# Nanobody substitutions against a bacterial nucleotidyltransferase domain

The target is a bacterial polymerase beta nucleotidyltransferase domain-containing protein.

Target sequence: MQIRERDLKILQAIFSRFASVRRVLLFGSRATGTARRASDIDLAVVAPEMSPSEWTELAEQVEESSIIYRIDLVRLDTLPEGTLKEYILREGIPIYQAGES

Starting nanobody, numbered sequentially like the target: QVKLQESGGGLVQPGESLTLSCAVSVRISDLFLMGWYRQAPGKQREMVASIFNNGIPYYLDSVKGRFTVSRDNTKNTVKLQMNSLKPEDTAIYYCNAYAFEEGFLQAYWGQGTQVTVSS

The predicted pose of the binder on its target:
């Protein structure tokens, strides 16, 4: 897995500000170890109760962070059933989990 | 280098319990995430249960309430208590850990232990 510890800590801090975020999974090339130097960080967010305005705010905080890599956020709980969702659930590595919700 | 060794697999009947254990060659408090994957014949590997360094666990929905992941910092082991076992739990179970090396997250895997639940 090709993600820096400092970037994980920044992401965890951002996600912890949103009570509606239940879980975040890292997927894609960085989860499988096939990432190239400029590859995106692919994150799947489980937040079934998050409002559209909260989602927009979360995305803005992630984009405005000091992380130099492009971060692609996917909302897992609204993703249609299919190959992408199955892939994320199979290959995704949990990087954030809310405690008791 | 992190080394992982599983034990505790075997053949059981439906409804019985097993405890899997994983010995870890480094202090488990130094790991970011540790847990268990499984792979049944003809199926893709899936995460079953994991536990963060802060003690928060994650479970696959189909095992939630039946399986418990835990760690013992004193014995330097990670355990999976599997209760109410079903034939669909039959698989090779792999201990897994993630740790930061040179500031990057690295994955480590055990050799696997067979769990068979007779039908």
């Amino acid at each position: 897995m090709q993600i820096r510890e400092r970037d994980l800590k920044i992401l965890q801090a951002i996600f912890s500000r949103f009570a509606s975020v239940r879980r975040v999974l890292l997927f894609g090339s960085r989860a499988t170890g096939t990432a190239r130097r400029a590859s995106d960080i692919d994150l799947a967010v489980v937040a079934p109760e998050m409002s559209p305005s909260e989602w927009t705010e979360l995305a803005e905080q992630v984009e405005e962070s000091s992380i130099i890599y492009r971060i692609d956020l996917v909302r897992l709980d609204t993703l249609p059933e299919g190959t992408l969702k199955e892939y994320i659930l199979r290959e995704g590595i949990p990087i954030y989990q809310a405690g008791e919700s | 280098q992190v080394k992982l060794q599983e034990s505790g697999g075997g053949l059981v009947q439906p409804g019985e319990s097993l405890t899997l254990s994983c010995a870890v060659s480094v202090r488990i408090s130094d790991l970011f995430l540790m847990g268990w994957y499984r792979q049944a014949p003809g199926k893709q590997r899936e995460m079953v249960a994991s536990i963060f360094n802060n003690g928060i666990p994650y479970y696959l929905d189909s095992v939630k309430g039946r399986f418990t992941v835990s760690r013992d910092n004193t014995k330097n082991t990670v355990k999976l208590q599997m209760n109410s076992l079903k034939p669909e739990d039959t698989a090779i179970y792999y201990c897994n850990a993630y740790a930061f090396e040179e500031g990057f997250l690295q994955a480590y895997w055990g050799q696997g232990t067979q769990v068979t639940v007779s039908s």

All structures and binding changes here come from a model's predictions, not from measurements.

## The CDR loops around target L8, P94 and Q97

Step 1 is P57→G + F100→M. Binder P57 in CDR2 grazes target Q97, and F100 in CDR3 rests against the target's helical E5 and L8. Is this variant predicted to be a stronger binder?

Result: No, a much weaker one, and the starting design remains the incumbent, the best so far. The model cannot place the variant reliably. Losing proline's rigidity or phenylalanine's flat face could each be responsible.

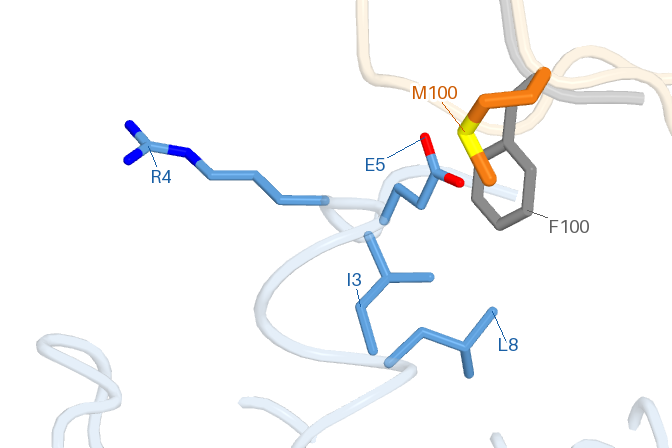
F100→M near target E5 and L8, with the old side chain gray, the new one orange and target residues blue. These views use one predicted model apiece and draw its polar contacts as dashes; the text follows the consensus of the predictions, so the two can differ.

Step 2 is F32→L + L33→N, both in CDR1. Binder F32 lies against target L8 and I95, and L33 against P94. Does predicted binding rise?

Result: Yes, it rises, and this pair joins the incumbent. L32 makes only light contact, while N33 hydrogen-bonds to the backbone of target P94. Binder N54 and I56 also gain hydrogen bonds to target Q97. An amide suits an exposed strand backbone, though neither substitution can be credited alone.

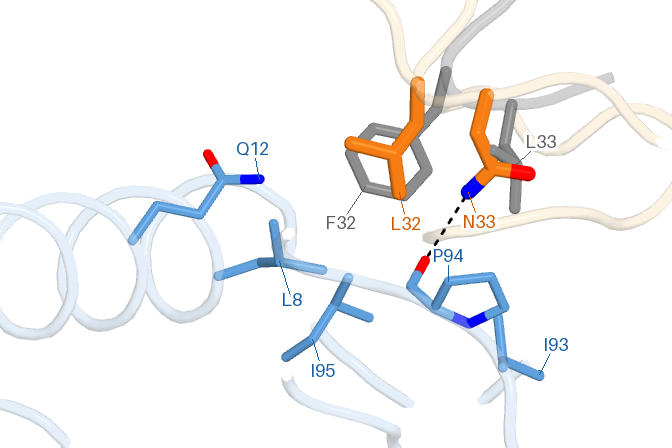
F32→L + L33→N beside target L8, Q12, P94 and I95.

Step 3 is Y58→Q in CDR2, where the tyrosine leans on target R23. Is the predicted verdict tighter, looser or the same?

Result: Looser, so Y58 stays. Q58 reaches target R23 and Q97, but binder M47 loses its contact with P94, and I56 loses its hydrogen bond to Q97 and its contact with A98. The broad ring may support arginine, and the surrounding interface, better than a flexible amide does.

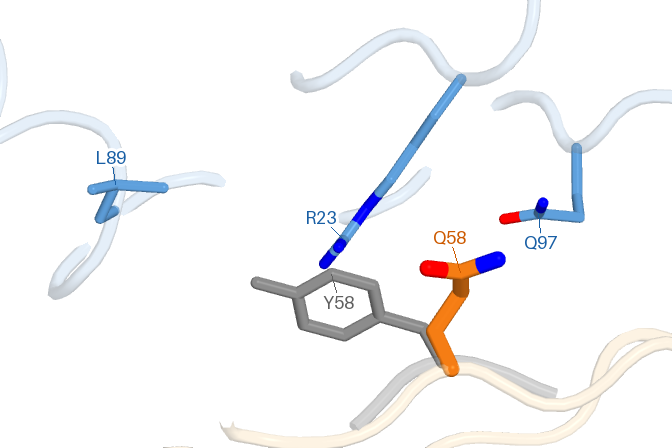
Y58→Q with target R23 and Q97.

Step 4 is I56→P in CDR2. The isoleucine touches target Q97, A98 and G99, and its backbone hydrogen-bonds to Q97. Is the variant predicted to bind worse than the incumbent?

Result: No, it binds better in the model, and P56 is carried forward. The backbone bond survives, although the packing and binder N54's hydrogen bond disappear. Contacts do not explain the gain; proline may hold the loop in a useful shape.

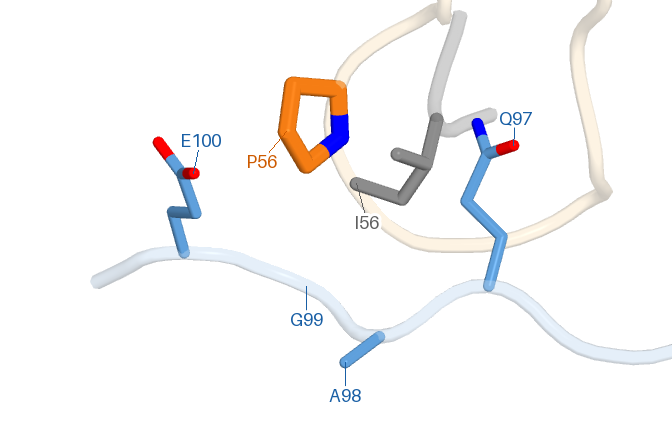
I56→P beside target Q97, A98 and G99.

## Along the target's C-terminal strand

Step 5 is Y98→V + A107→E in CDR3. Binder Y98 touches target M1 and I93, and A107 touches M1. Is the pair worth it for binding?

Result: Not for binding; no real change is expected, and the incumbent stands. Both new side chains touch target I93. Binder S50 gains a backbone hydrogen bond to Q97, while F104 loses contact with I3 and L105 loses its backbone bond to M1. These shifts may offset each other.

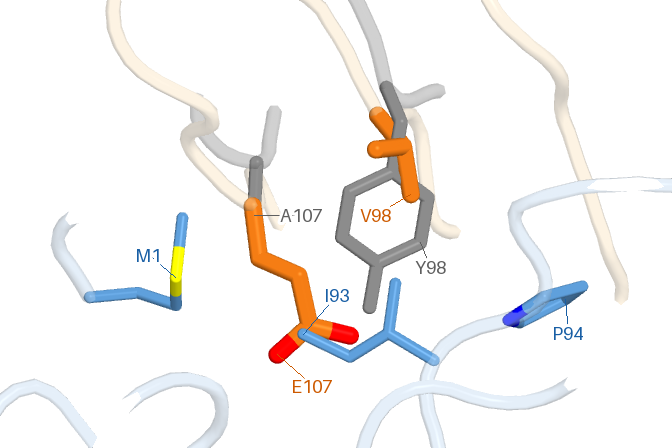
Y98→V + A107→E near target M1, I93 and P94.

Step 6 is F52→Y + G55→H in CDR2. Binder F52 spans the target strand from P94 to Q97, and G55 skims A98 and G99. What happens to predicted binding?

Result: It gets much weaker, and both are dropped. Y52 hydrogen-bonds to target Q12 and the I95 backbone, and H55 to the backbones of Q97 and G99. However, position 52 no longer packs against P94, P56 loses its backbone bond, and F104 loses target I3. The extra bulk may shift the binder enough to outweigh the new bonds.

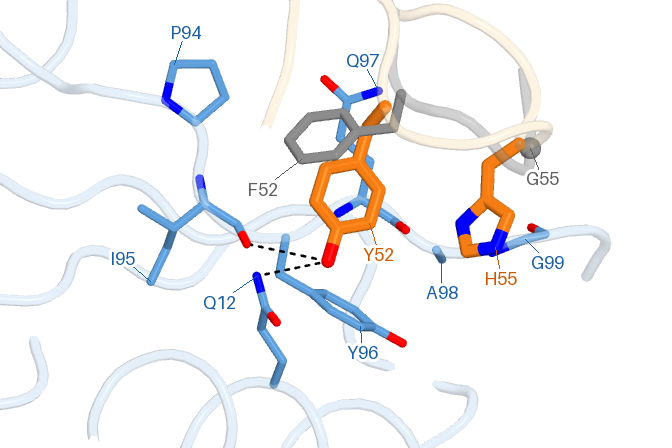
F52→Y + G55→H with target Q12 and the stretch from P94 to G99.

Step 7 is Y58→R + F100→Y. Binder Y58 contacts target R23, and F100 contacts E5 and L8. Is this variant a stronger binder in the model?

Result: No, it is predicted to be far weaker and is set aside. No dependable arrangement of the complex emerges. Repulsion between R58 and target R23 is plausible, but this pair alone cannot establish it.

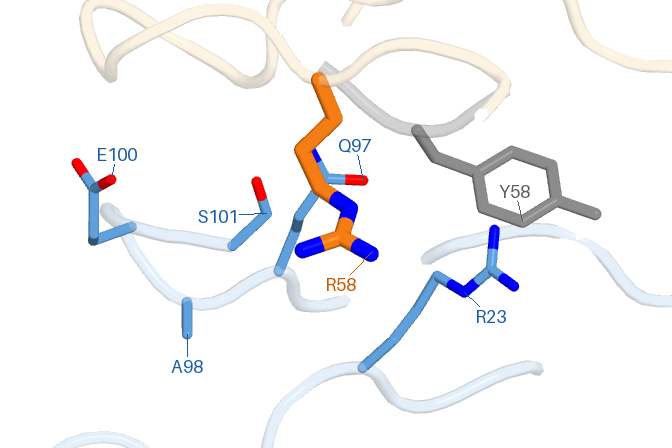
Y58→R near target R23 and Q97.

## CDR3 and the target's N-terminus

Step 8 is F100→Y + Q106→F. Binder F100 sits on target E5 and L8, while Q106 only brushes M1. Does modelled binding rise?

Result: No, it stays flat, so the incumbent is unchanged. Y100 keeps both contacts and adds a hydrogen bond to target Q12, L105 reaches L8, and F106 remains peripheral. Tyrosine appears acceptable here, which points suspicion in step 7 toward R58.

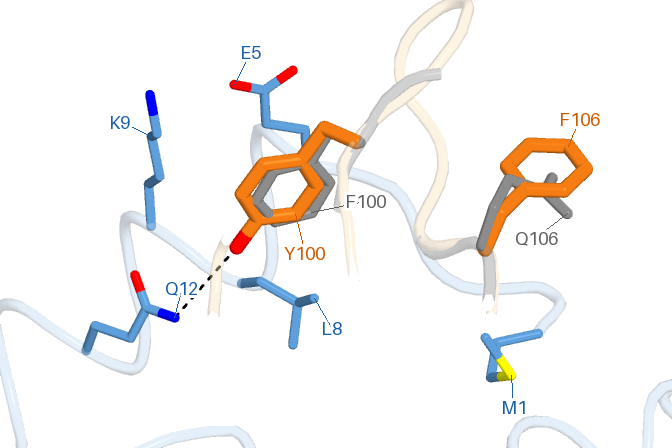
F100→Y + Q106→F with target M1, E5, L8 and Q12.

Step 9 is A107→E alone, replacing a small side chain that touches target M1. Is predicted binding tighter, looser or the same?

Result: The same, and the incumbent keeps A107. Glutamate still touches M1, while binder S50 gains a backbone bond to target Q97 and P56 meets A98. This position seems to have room for a longer, charged side chain.

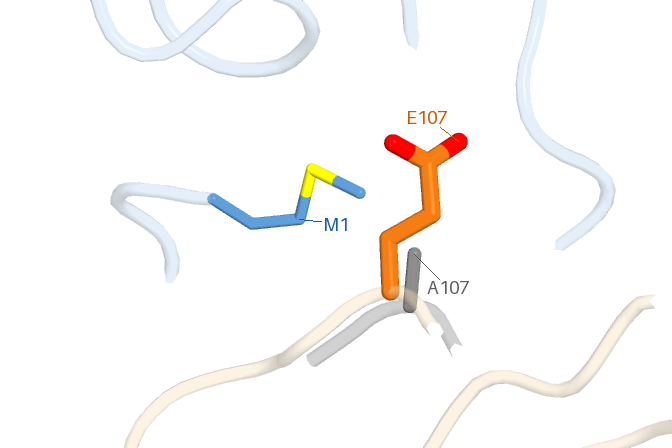
A107→E next to target M1.

Step 10 is Y98→L, at the binder ring that contacts target M1 and I93. Is the variant predicted to bind worse than the incumbent?

Result: Yes, much worse, and Y98 stays. L98 retains only I93, and two hydrogen bonds vanish: binder N33 to target P94, and L105 to M1. Ring loss alone is an incomplete explanation, since valine was tolerated alongside E107 in step 5. Leucine's particular shape may disturb its neighbors.

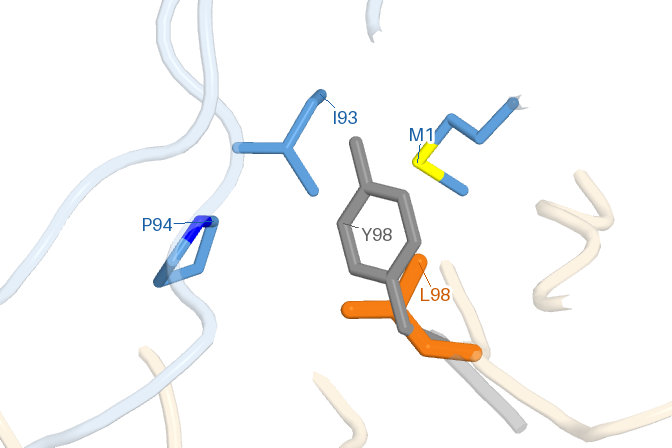
Y98→L near target M1, I93 and P94.

## CDR1 beside target I95

Step 11 is L32→K + Y58→F. Binder L32 lightly touches target Q12, P94 and I95, and Y58 rests on R23. Is this pair worth making?

Result: Probably not; binding is predicted to fall sharply, and neither is kept. The model finds no convincing placement. A charge beside nonpolar target residues could be costly, but so could losing the tyrosine hydroxyl.

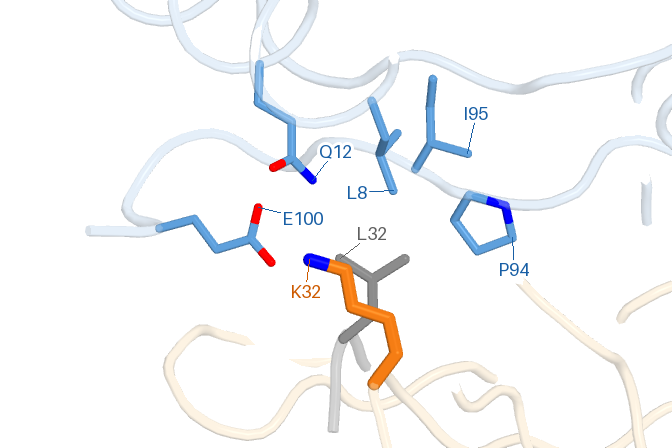
L32→K among target L8, Q12, P94 and I95.

Step 12 is L32→R, changing only that light contact with target Q12, P94 and I95. What happens to binding in the model?

Result: It weakens greatly, so L32 remains. R32 lies against target I95 and hydrogen-bonds to its backbone, while binder L105 loses its bond to M1. Together with step 11, this suggests that a long, positive side chain fits this largely nonpolar spot poorly.

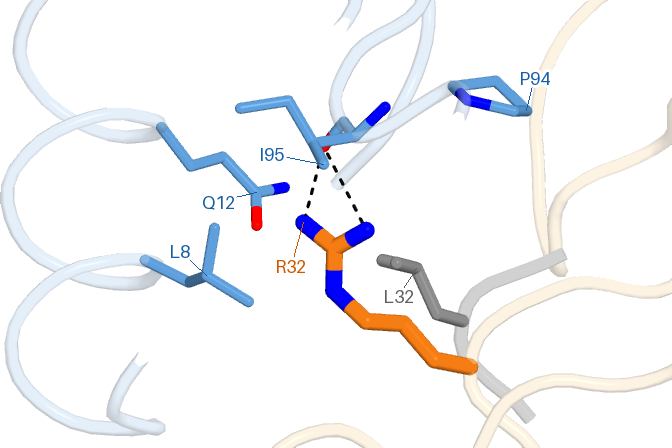
L32→R among target L8, Q12, P94 and I95.

## CDR2 and CDR3 against strand and terminus

Step 13 is P57→H + F100→R. Binder P57 sits at the fringe of target Q97, and F100 covers E5 and L8. Is the variant predicted to be a stronger binder?

Result: No, it is far weaker in the model, which cannot settle on a docking, and the incumbent holds. Arginine could in principle pair with E5, but would be a poor partner for L8. As in step 1, positions 57 and 100 change together, so their effects cannot be separated.

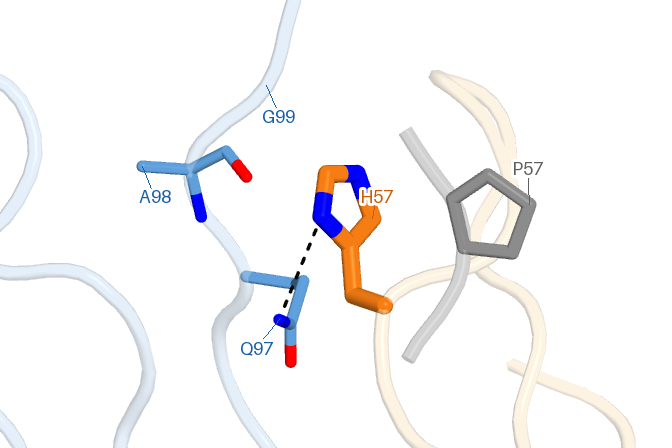
P57→H beside target Q97, A98 and G99.

Step 14 is F52→A + P56→I. Binder F52 covers target P94 through Q97, and the P56 backbone bonds to Q97. Does predicted binding rise?

Result: No, it falls steeply, and both are discarded. I56 regains its earlier packing and binder S50 and N54 bond to target Q97, but A52 scarcely reaches that residue and F104 loses I3. Undoing step 4 should cost something; the larger drop suggests that removing the ring costs more besides.

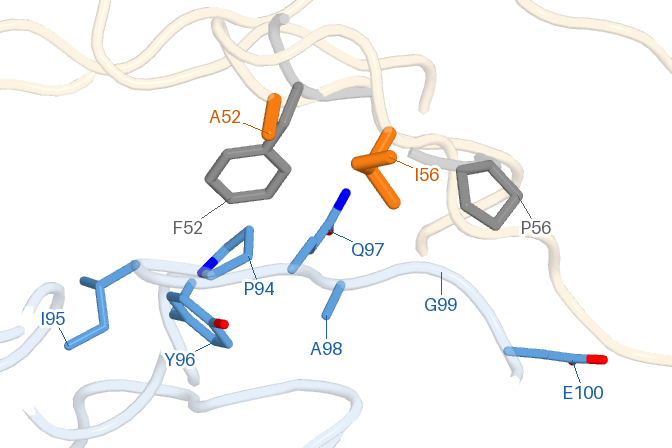
F52→A + P56→I along target P94 to G99.

Step 15 is L105→S in CDR3. The leucine packs against target M1 and I3 and forms backbone-to-backbone hydrogen bonds with both. Tighter, looser or the same in the prediction?

Result: Much looser, with no trustworthy model of the complex, so L105 stays. Serine could form the same backbone bonds, which suggests that leucine's nonpolar side chain is what holds this segment in place.

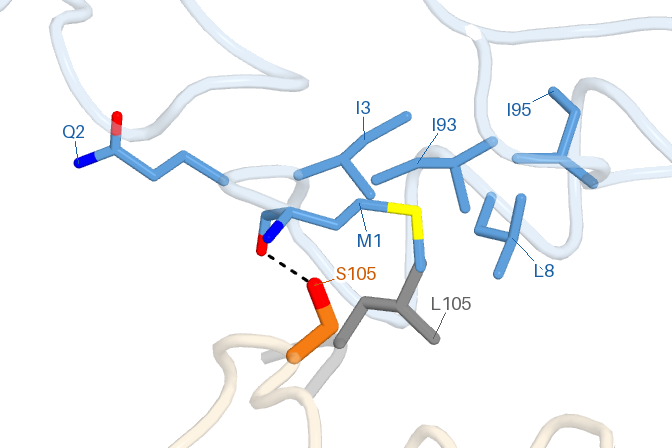
L105→S near target M1, I3 and L8.

Step 16 is A99→G + A107→E in CDR3. Binder A99 has no consistent target contact, and A107 touches target M1. Is the variant predicted to bind worse than the incumbent?

Result: No, it is predicted to bind better and becomes the incumbent. Binder G99 also stays clear of the target, and E107 touches M1. S50 gains a backbone bond to Q97 and P56 meets A98, while L105 reaches L8 but loses its bond to M1. Since A107→E alone was neutral, glycine probably matters, by itself or with E107, perhaps by letting CDR3 settle differently.

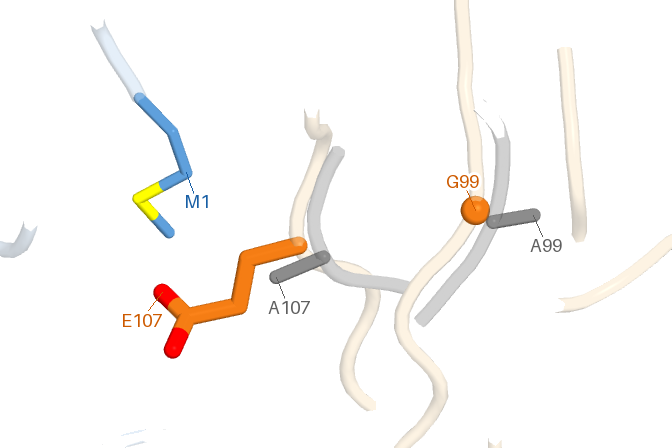
A99→G + A107→E near target M1.

## The whole interface

The best design carries F32→L + L33→N + I56→P + A99→G + A107→E. Its interface is modelled with confidence, and its predicted binding is far better than the starting design's.

Final sequence: QVKLQESGGGLVQPGESLTLSCAVSVRISDLLNMGWYRQAPGKQREMVASIFNNGPPYYLDSVKGRFTVSRDNTKNTVKLQMNSLKPEDTAIYYCNAYGFEEGFLQEYWGQGTQVTVSS

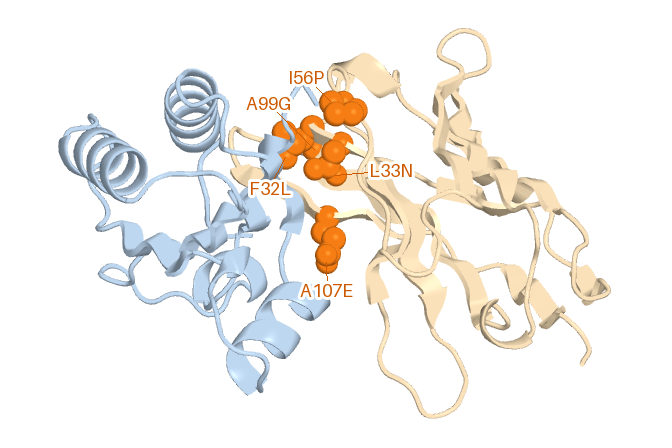
The final complex, with the target pale blue, the binder pale orange and side chains that differ from the start as orange spheres.

Along the target's C-terminal strand, the predictions favor phenylalanine at binder 52 across P94 to Q97, and tyrosine at 58 against R23. They favor proline at 56, and leucine at 32 paired with an N33 that bonds to the P94 backbone. Framework Q44 and M47 contact target R90 and P94, though neither was varied.

At the target's N-terminus, they favor a large nonpolar residue, leucine, at binder 105 and an aromatic ring at 100 over E5 and L8. Binder G103 and L105 provide backbone pairing, F104 lies against I3 and R4, and Y98 covers I93. Glycine at binder 99 helps in combination with E107, despite making no steady contact itself.

The predictions argue against positive charge at binder 32, glutamine at 58, leucine at 98 and serine at 105. Replacing F52 or P57 also looks risky, although both were changed only in pairs. Extra hydrogen bonds are no guarantee of improvement: on this target, the favored designs keep their main nonpolar contacts and appear to benefit from changes in loop shape.